# Shaping a minibinder against peptidyl-tRNA hydrolase

The target is a bacterial peptidyl-tRNA hydrolase, an enzyme that frees tRNA from unfinished peptides. The binding site spans helices and strands, mixing hydrophobic and charged side chains.

Target sequence: MSKLITITRQDLPIGYQIAQCCHSVADFAYYQPELFKYWRENSNYKICLSVKDEQSLIKLHKKLIDKGAQVVAFIEPDLQNQMTAITFYGTPEYQKVTSYLPLAGKQLNHNIL

Starting 84-residue binder: SKEERLARLEAALAAAEKALKAVEEAIEHGEPLDEDARDVPFTNSDGQEVSPFPTRNIKDKQRLKRLIEIAIEWLRDDIAKARQ

Co-folded model of the target and the binder:
Amino acid sequence: MSKLITITRQDLPIGYQIAQCCHSVADFAYYQPELFKYWRENSNYKICLSVKDEQSLIKLHKKLIDKGAQVVAFIEPDLQNQMTAITFYGTPEYQKVTSYLPLAGKQLNHNIL
Amino acid sequence: SKEERLARLEAALAAAEKALKAVEEAIEHGEPLDEDARDVPFTNSDGQEVSPFPTRNIKDKQRLKRLIEIAIEWLRDDIAKARQ
């Protein structure tokens, strides 16, 4: 079953992770409207996952495009134009790349803010 | 072939570097970008031509610049690996 997959960063506060995921989904809908419509009308399943930091996110982005995925990245101007989330249409093949990742909402190695 | 993939990667890098220069000039002069200049070709590890950021409608020049910079770093890394 195909899912719309969003990946954000564990080094962001949880509330920020939520906002970045939303931005990335909105960007996916804007830049990939035909694929977004297909997803919405067929599976409509959504998952939000996380990686450690920006460099981990950039590396994962590259791995997905190397496999042929259509990936949309959100670039956050309020964080020095860092990449904070990516969204892609997760066919079963692309899911193998990300299936081991933890859900979004995990905060890496710090006190709750 | 290895030679064909390297040629595609080098062509993609040259196109990305040209696109980066165009974006930087547009930022400096406050000018809009040509719609075609927003599509940076990229060759993935399977030899497929993809847009690394299928974002031809991006109007935010700083966002586009950052994405092109990331793609250039990826292309340079892939070229280095392909030459080994």

All structures and binding effects here are computed; none is measured in a laboratory.

Target residues are always labelled as such; all others belong to the binder. A binder loop lies against target Tyr31, His61, Ile65 and Asp66. On helix 2, Leu67, Ile70 and Trp74 make hydrophobic contacts, while Arg63, Arg66 and Asp78 form salt bridges. Each step mutates the template, the best design so far.

## Step 1: Phe53 to Tyr, Arg66 to Tyr

What happens when Phe53 and Arg66 both become tyrosine?

Prediction: The pair is expected to reduce affinity greatly. Phe53 rests on target His61, and Arg66 pairs with target Glu54. Tyrosine cannot form that salt bridge, a possible cause, but the variant has no reliable pose.

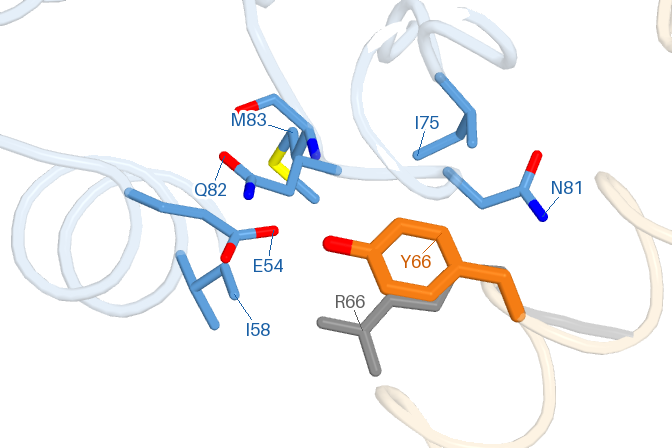
Arg66 to Tyr, overlaid on the earlier pose, with the old side chain gray, the new orange and target residues, including Glu54 and Asn81, blue. Only one of the repeated predictions is pictured each time, with dashes for its possible hydrogen bonds; some don't hold up in repeat predictions, and the text doesn't count them.

## Step 2: Phe42 to Tyr, Asn57 to Gly

How does the loop respond to tyrosine at 42 and glycine at 57?

Prediction: These mutations are expected to enhance affinity greatly, and both enter the template. Position 42 loosens from target Ile65 and position 57 leaves target Tyr31. However, the Pro52 backbone now hydrogen-bonds to target His61, and Pro54 settles against target Tyr31 and Val72. Flexible glycine may let the loop reseat, though neither mutation is tested alone.

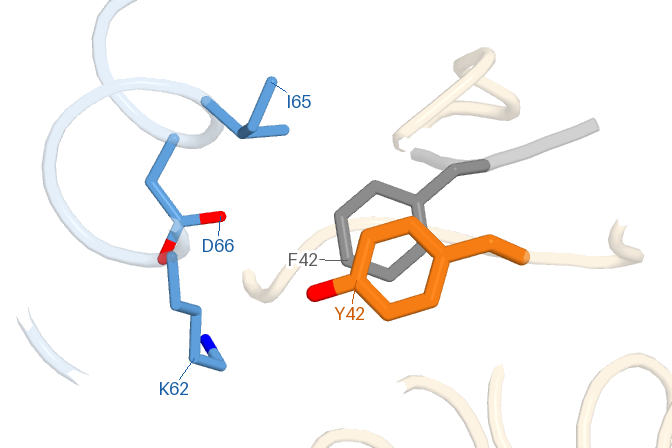
Phe42 to Tyr beside target Lys62, Ile65 and Asp66.

## Step 3: Gln62 to Tyr, Ile70 to Ser

What if helix 2 takes tyrosine at 62 and serine at 70?

Prediction: Expect a large reduction in affinity. Gln62 only grazes target Asn81, whereas Ile70 leans on target Ile58. Small, polar serine probably cannot replace that contact, although the variant's placement is uncertain.

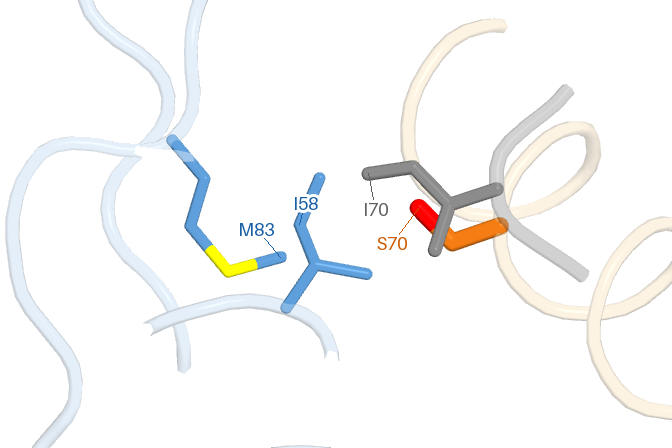
Ile70 to Ser with target Ile58 and Met83.

## Step 4: Asn44 to Tyr, Pro54 to Val

What do tyrosine at 44 and valine at 54 do?

Prediction: They are expected to reduce affinity sharply, and no dependable pose emerges. Asn44 only brushes target Asp66, but Pro54 sits against target Tyr31 and Val72. Valine, though hydrophobic, lacks the ring that may shape this loop.

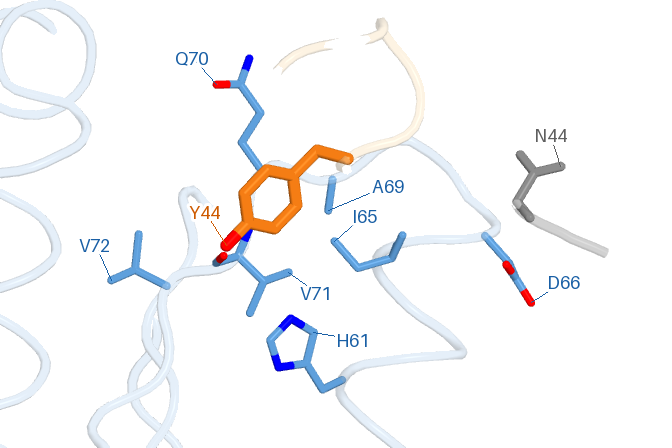
Asn44 to Tyr, overlaid on the earlier pose near target Ile65 and Asp66.

## Step 5: Pro54 to Asn, Arg63 to Phe

Suppose Pro54 becomes asparagine and Arg63 phenylalanine: what follows?

Prediction: Affinity is expected to fall steeply. Phenylalanine cannot reproduce Arg63's salt bridge to target Asp27, and asparagine may suit Pro54's hydrophobic seat poorly. Without a trustworthy pose, both explanations are tentative.

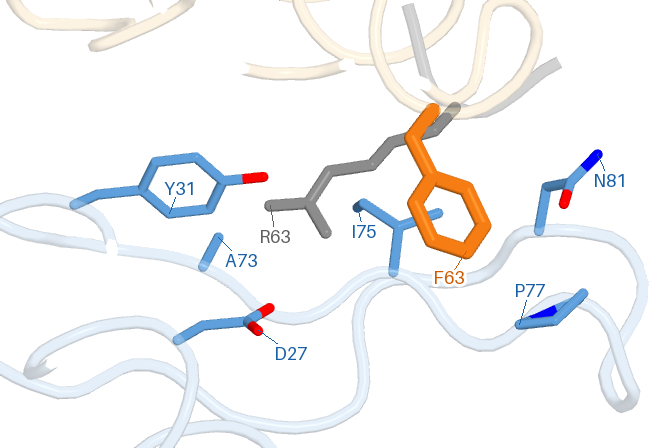
Arg63 to Phe near target Asp27, Ala73 and Ile75.

## Step 6: Arg63 to Phe, Leu67 to Glu

How does phenylalanine at 63 fare alongside glutamate at 67?

Prediction: This pairing is also expected to reduce affinity greatly, leaving the pose unresolved. Both original residues touch target Ile75. Besides removing the charge that meets target Asp27, the pair probably puts an acid against hydrophobic surface.

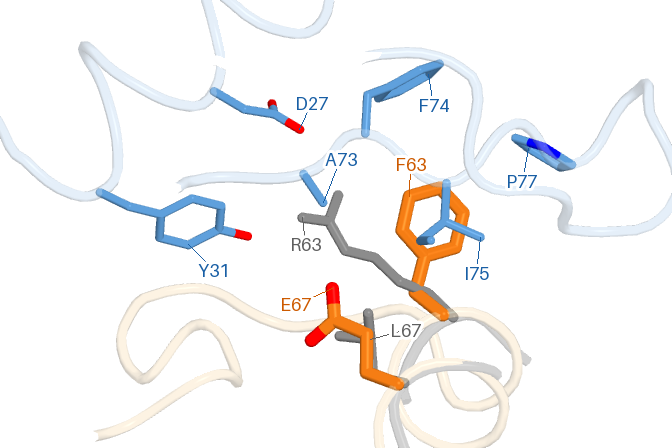
Arg63 to Phe and Leu67 to Glu with target Asp27 and Ile75.

## Step 7: Pro54 to Lys, Ile70 to Gln

What comes of lysine at 54 and glutamine at 70?

Prediction: A large loss of affinity is expected. Lys54 still reaches target Tyr31 and Val72, but Gln70 scarcely meets target Ile58. Arg63 and Arg66 also lose hydrogen bonds to the target backbone, suggesting a less settled helix.

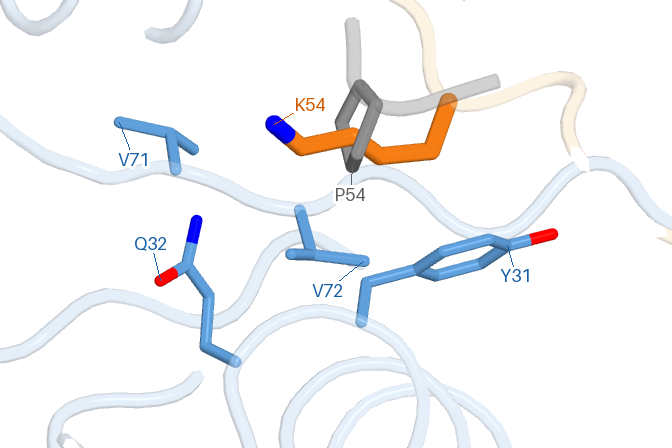
Pro54 to Lys beside target Tyr31 and Val72.

## Step 8: Phe53 to His, Arg56 to Val

Where do histidine at 53 and valine at 56 lead?

Prediction: They are expected to reduce affinity. Position 56 stays marginal, while His53 gives up phenylalanine's contact with target His61, and Pro52's hydrogen bond there disappears. A smaller, more polar ring may anchor the loop less well.

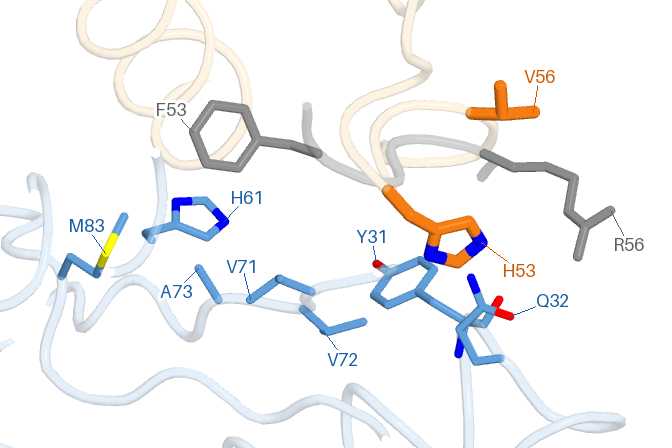
Phe53 to His and Arg56 to Val with target Tyr31, His61 and Val72.

## Step 9: Phe53 to Asn, Pro54 to Phe

What if phenylalanine moves to 54, with asparagine at 53?

Prediction: The shift is expected to reduce affinity. Asn53 loses touch with target His61, and Phe54 leaves proline's seat, merely skimming target Ile65 and Val71. An aromatic ring next door apparently does not substitute for Phe53.

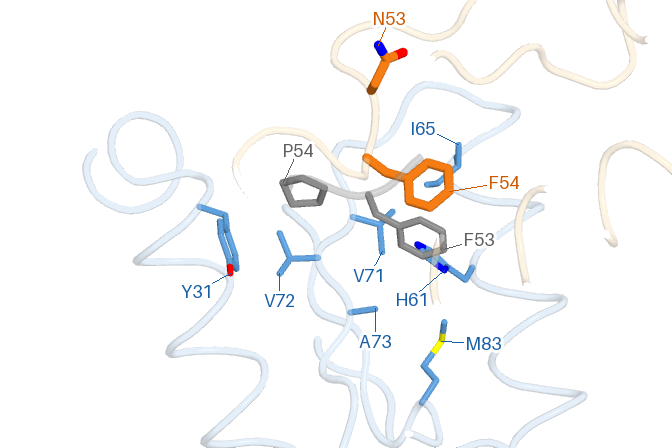
Phe53 to Asn and Pro54 to Phe with target Tyr31, His61 and Val71.

## Step 10: Pro52 to Ala, Arg56 to Tyr

How do alanine at 52 and tyrosine at 56 compare with the template?

Prediction: Reduced affinity is expected. Tyr56, like arginine, only brushes target Tyr31, and position 52 loses its backbone hydrogen bond to target His61. Alanine has the same carbonyl, so proline's role may be to orient it.

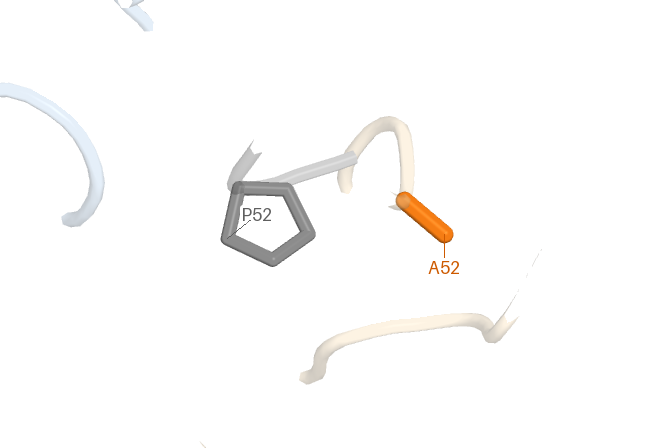
Pro52 to Ala, with the old binder overlaid on the new pose and no target residue near enough to draw.

## Step 11: Val50 to Ile, Arg66 to Gln

What is the effect of isoleucine at 50 with glutamine at 66?

Prediction: Together they are expected to reduce affinity greatly, with no credible pose. Val50 hardly touches target Ile65. Glutamine can hydrogen-bond but lacks arginine's reach and charge, which probably matter opposite target Glu54.

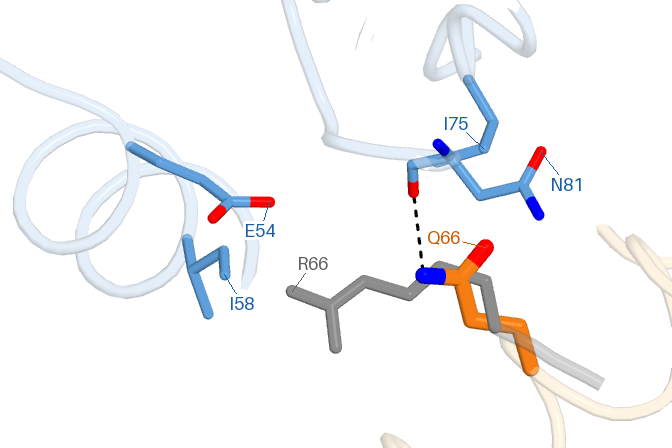
Arg66 to Gln near target Glu54, Ile75 and Asn81.

## Step 12: Gln62 to Ser, Glu73 to Ser

What happens when Gln62 and Glu73 both become serine?

Prediction: The pair is expected to enhance affinity, and this variant becomes the template. Ser62 still just grazes target Asn81, and position 73 remains without lasting contact, so their own contacts do not explain the gain. Elsewhere, Phe53 meets target Met83 and Arg56 hydrogen-bonds to the backbone of target Tyr30, while Arg63 loses its bond to target Ala73. The benefit may be indirect.

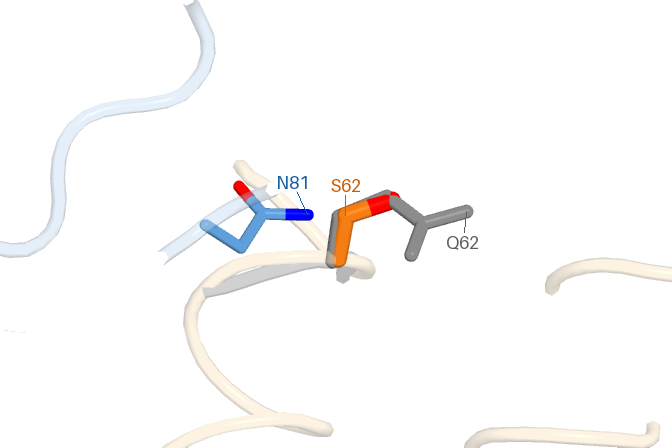
Gln62 to Ser beside target Asn81.

## Step 13: Arg63 to Lys, Arg66 to Glu

What follows from lysine at 63 and glutamate at 66?

Prediction: Affinity is expected to drop sharply, and the pose becomes uncertain. Lysine keeps the charge suited to target Asp27, but glutamate would probably repel Arg66's former partner, target Glu54.

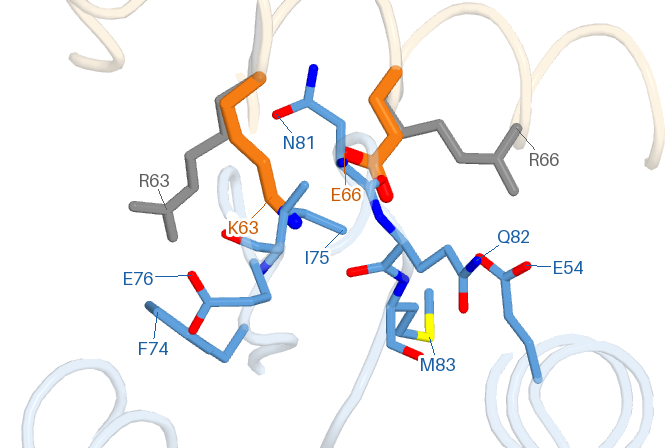
Arg63 to Lys and Arg66 to Glu, overlaid on the earlier pose near target Glu54, Ile75 and Asn81.

## Step 14: Asn44 to Lys, Ser62 to Leu

How does the template respond to lysine at 44 and leucine at 62?

Prediction: These mutations are expected to reduce affinity greatly. Lys44 makes fuller contact with target Asp66, and position 62 stays peripheral. Yet Pro52, Phe53 and Pro54 lose contacts with target His61, Met83 and Val72, respectively, which may outweigh any local gain.

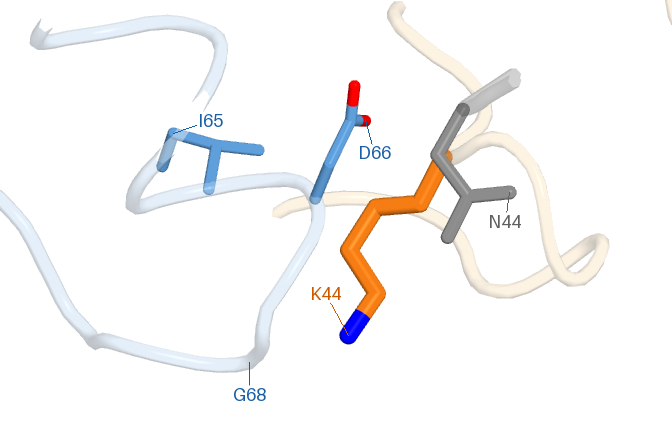
Asn44 to Lys near target Ile65 and Asp66.

## Step 15: Tyr42 to Asn, Ser45 to Phe

What about asparagine at 42 and phenylalanine at 45?

Prediction: Expect much lower affinity. Asn42 gains contact with target Ile65, but Phe45 lacks the hydroxyl of Ser45 and loses its hydrogen bond to target Asp66. Pro52 and Arg56 lose theirs too, suggesting wider disturbance of the loop.

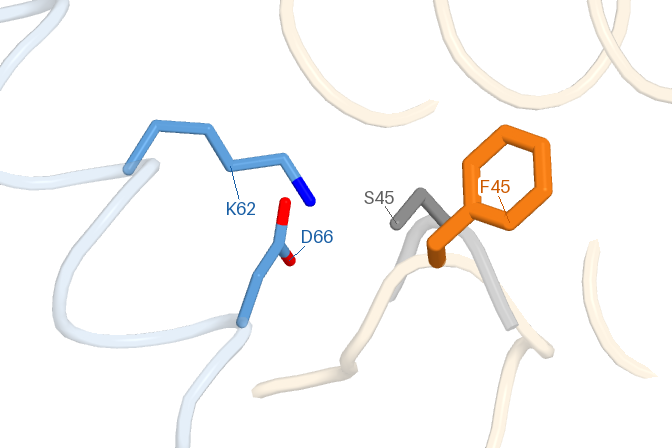
Ser45 to Phe beside target Lys62 and Asp66.

## Step 16: Arg56 to Tyr, Arg66 to Tyr

What if tyrosines replace Arg56 and Arg66?

Prediction: The exchange is expected to reduce affinity greatly. Tyr56 loses the hydrogen bond to target Tyr30. Tyr66 lies against target Ile75 and Asn81 and hydrogen-bonds to target Glu54, but this neutral bond may be a poor substitute for a salt bridge.

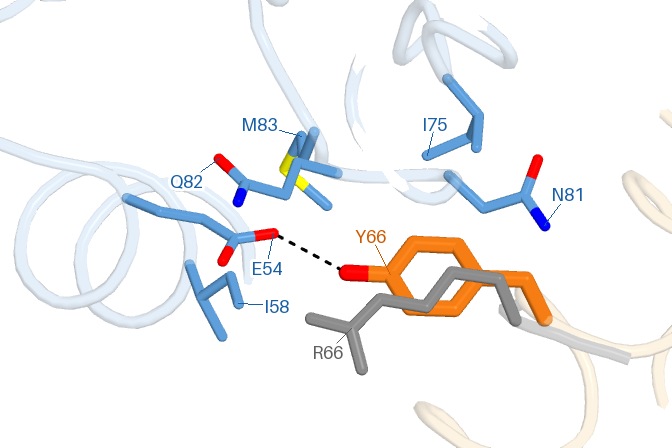
Arg66 to Tyr with target Glu54, Ile75 and Asn81.

## Step 17: Tyr42 to Val, Arg66 to Asn

How do valine at 42 and asparagine at 66 fare?

Prediction: A large reduction in affinity is expected, with no reliable pose. Tyr42 only skims target Lys62, Ile65 and Asp66, so the likelier cause is that short, neutral asparagine cannot form the salt bridge to target Glu54.

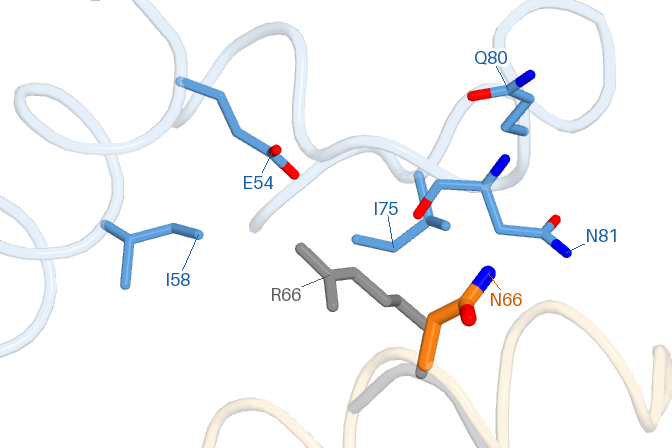
Arg66 to Asn, overlaid on the earlier pose near target Glu54 and Asn81.

## What this target wants

The best design comes from step 12 and carries Phe42 to Tyr, Asn57 to Gly, Gln62 to Ser and Glu73 to Ser. Its interface is confidently modelled, and its predicted affinity far exceeds that of the starting binder.

Final sequence: SKEERLARLEAALAAAEKALKAVEEAIEHGEPLDEDARDVPYTNSDGQEVSPFPTRGIKDKSRLKRLIEIAISWLRDDIAKARQ

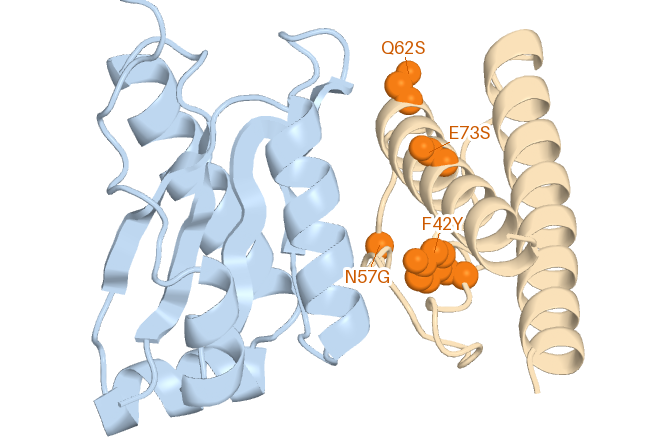
The final complex, with the target pale blue, the binder pale orange and side chains that differ from the start as orange spheres.

Because mutations come in pairs, individual roles remain inferences. On helix 2, the predictions favor arginine at 63 and 66, facing target Asp27 and Glu54, and hydrophobic Leu67 and Ile70 against target Ile75 and Ile58. Trp74 covers target Ile58, His61 and Lys62, and Asp78 pairs with target Lys62, though neither binder position is varied.

In the loop, they favor Pro52, Phe53 and Pro54, a rigid, hydrophobic stretch against target Tyr31, His61, Val72 and Met83, flanked by hydrogen bonds from Ser45 and Arg56.

The predictions argue against removing either arginine's charge at 63 or 66, making 67 or 70 polar, or disturbing the proline stretch. The predicted gains come from mutations outside these anchors, mostly to smaller side chains, accompanied by new contacts along the loop.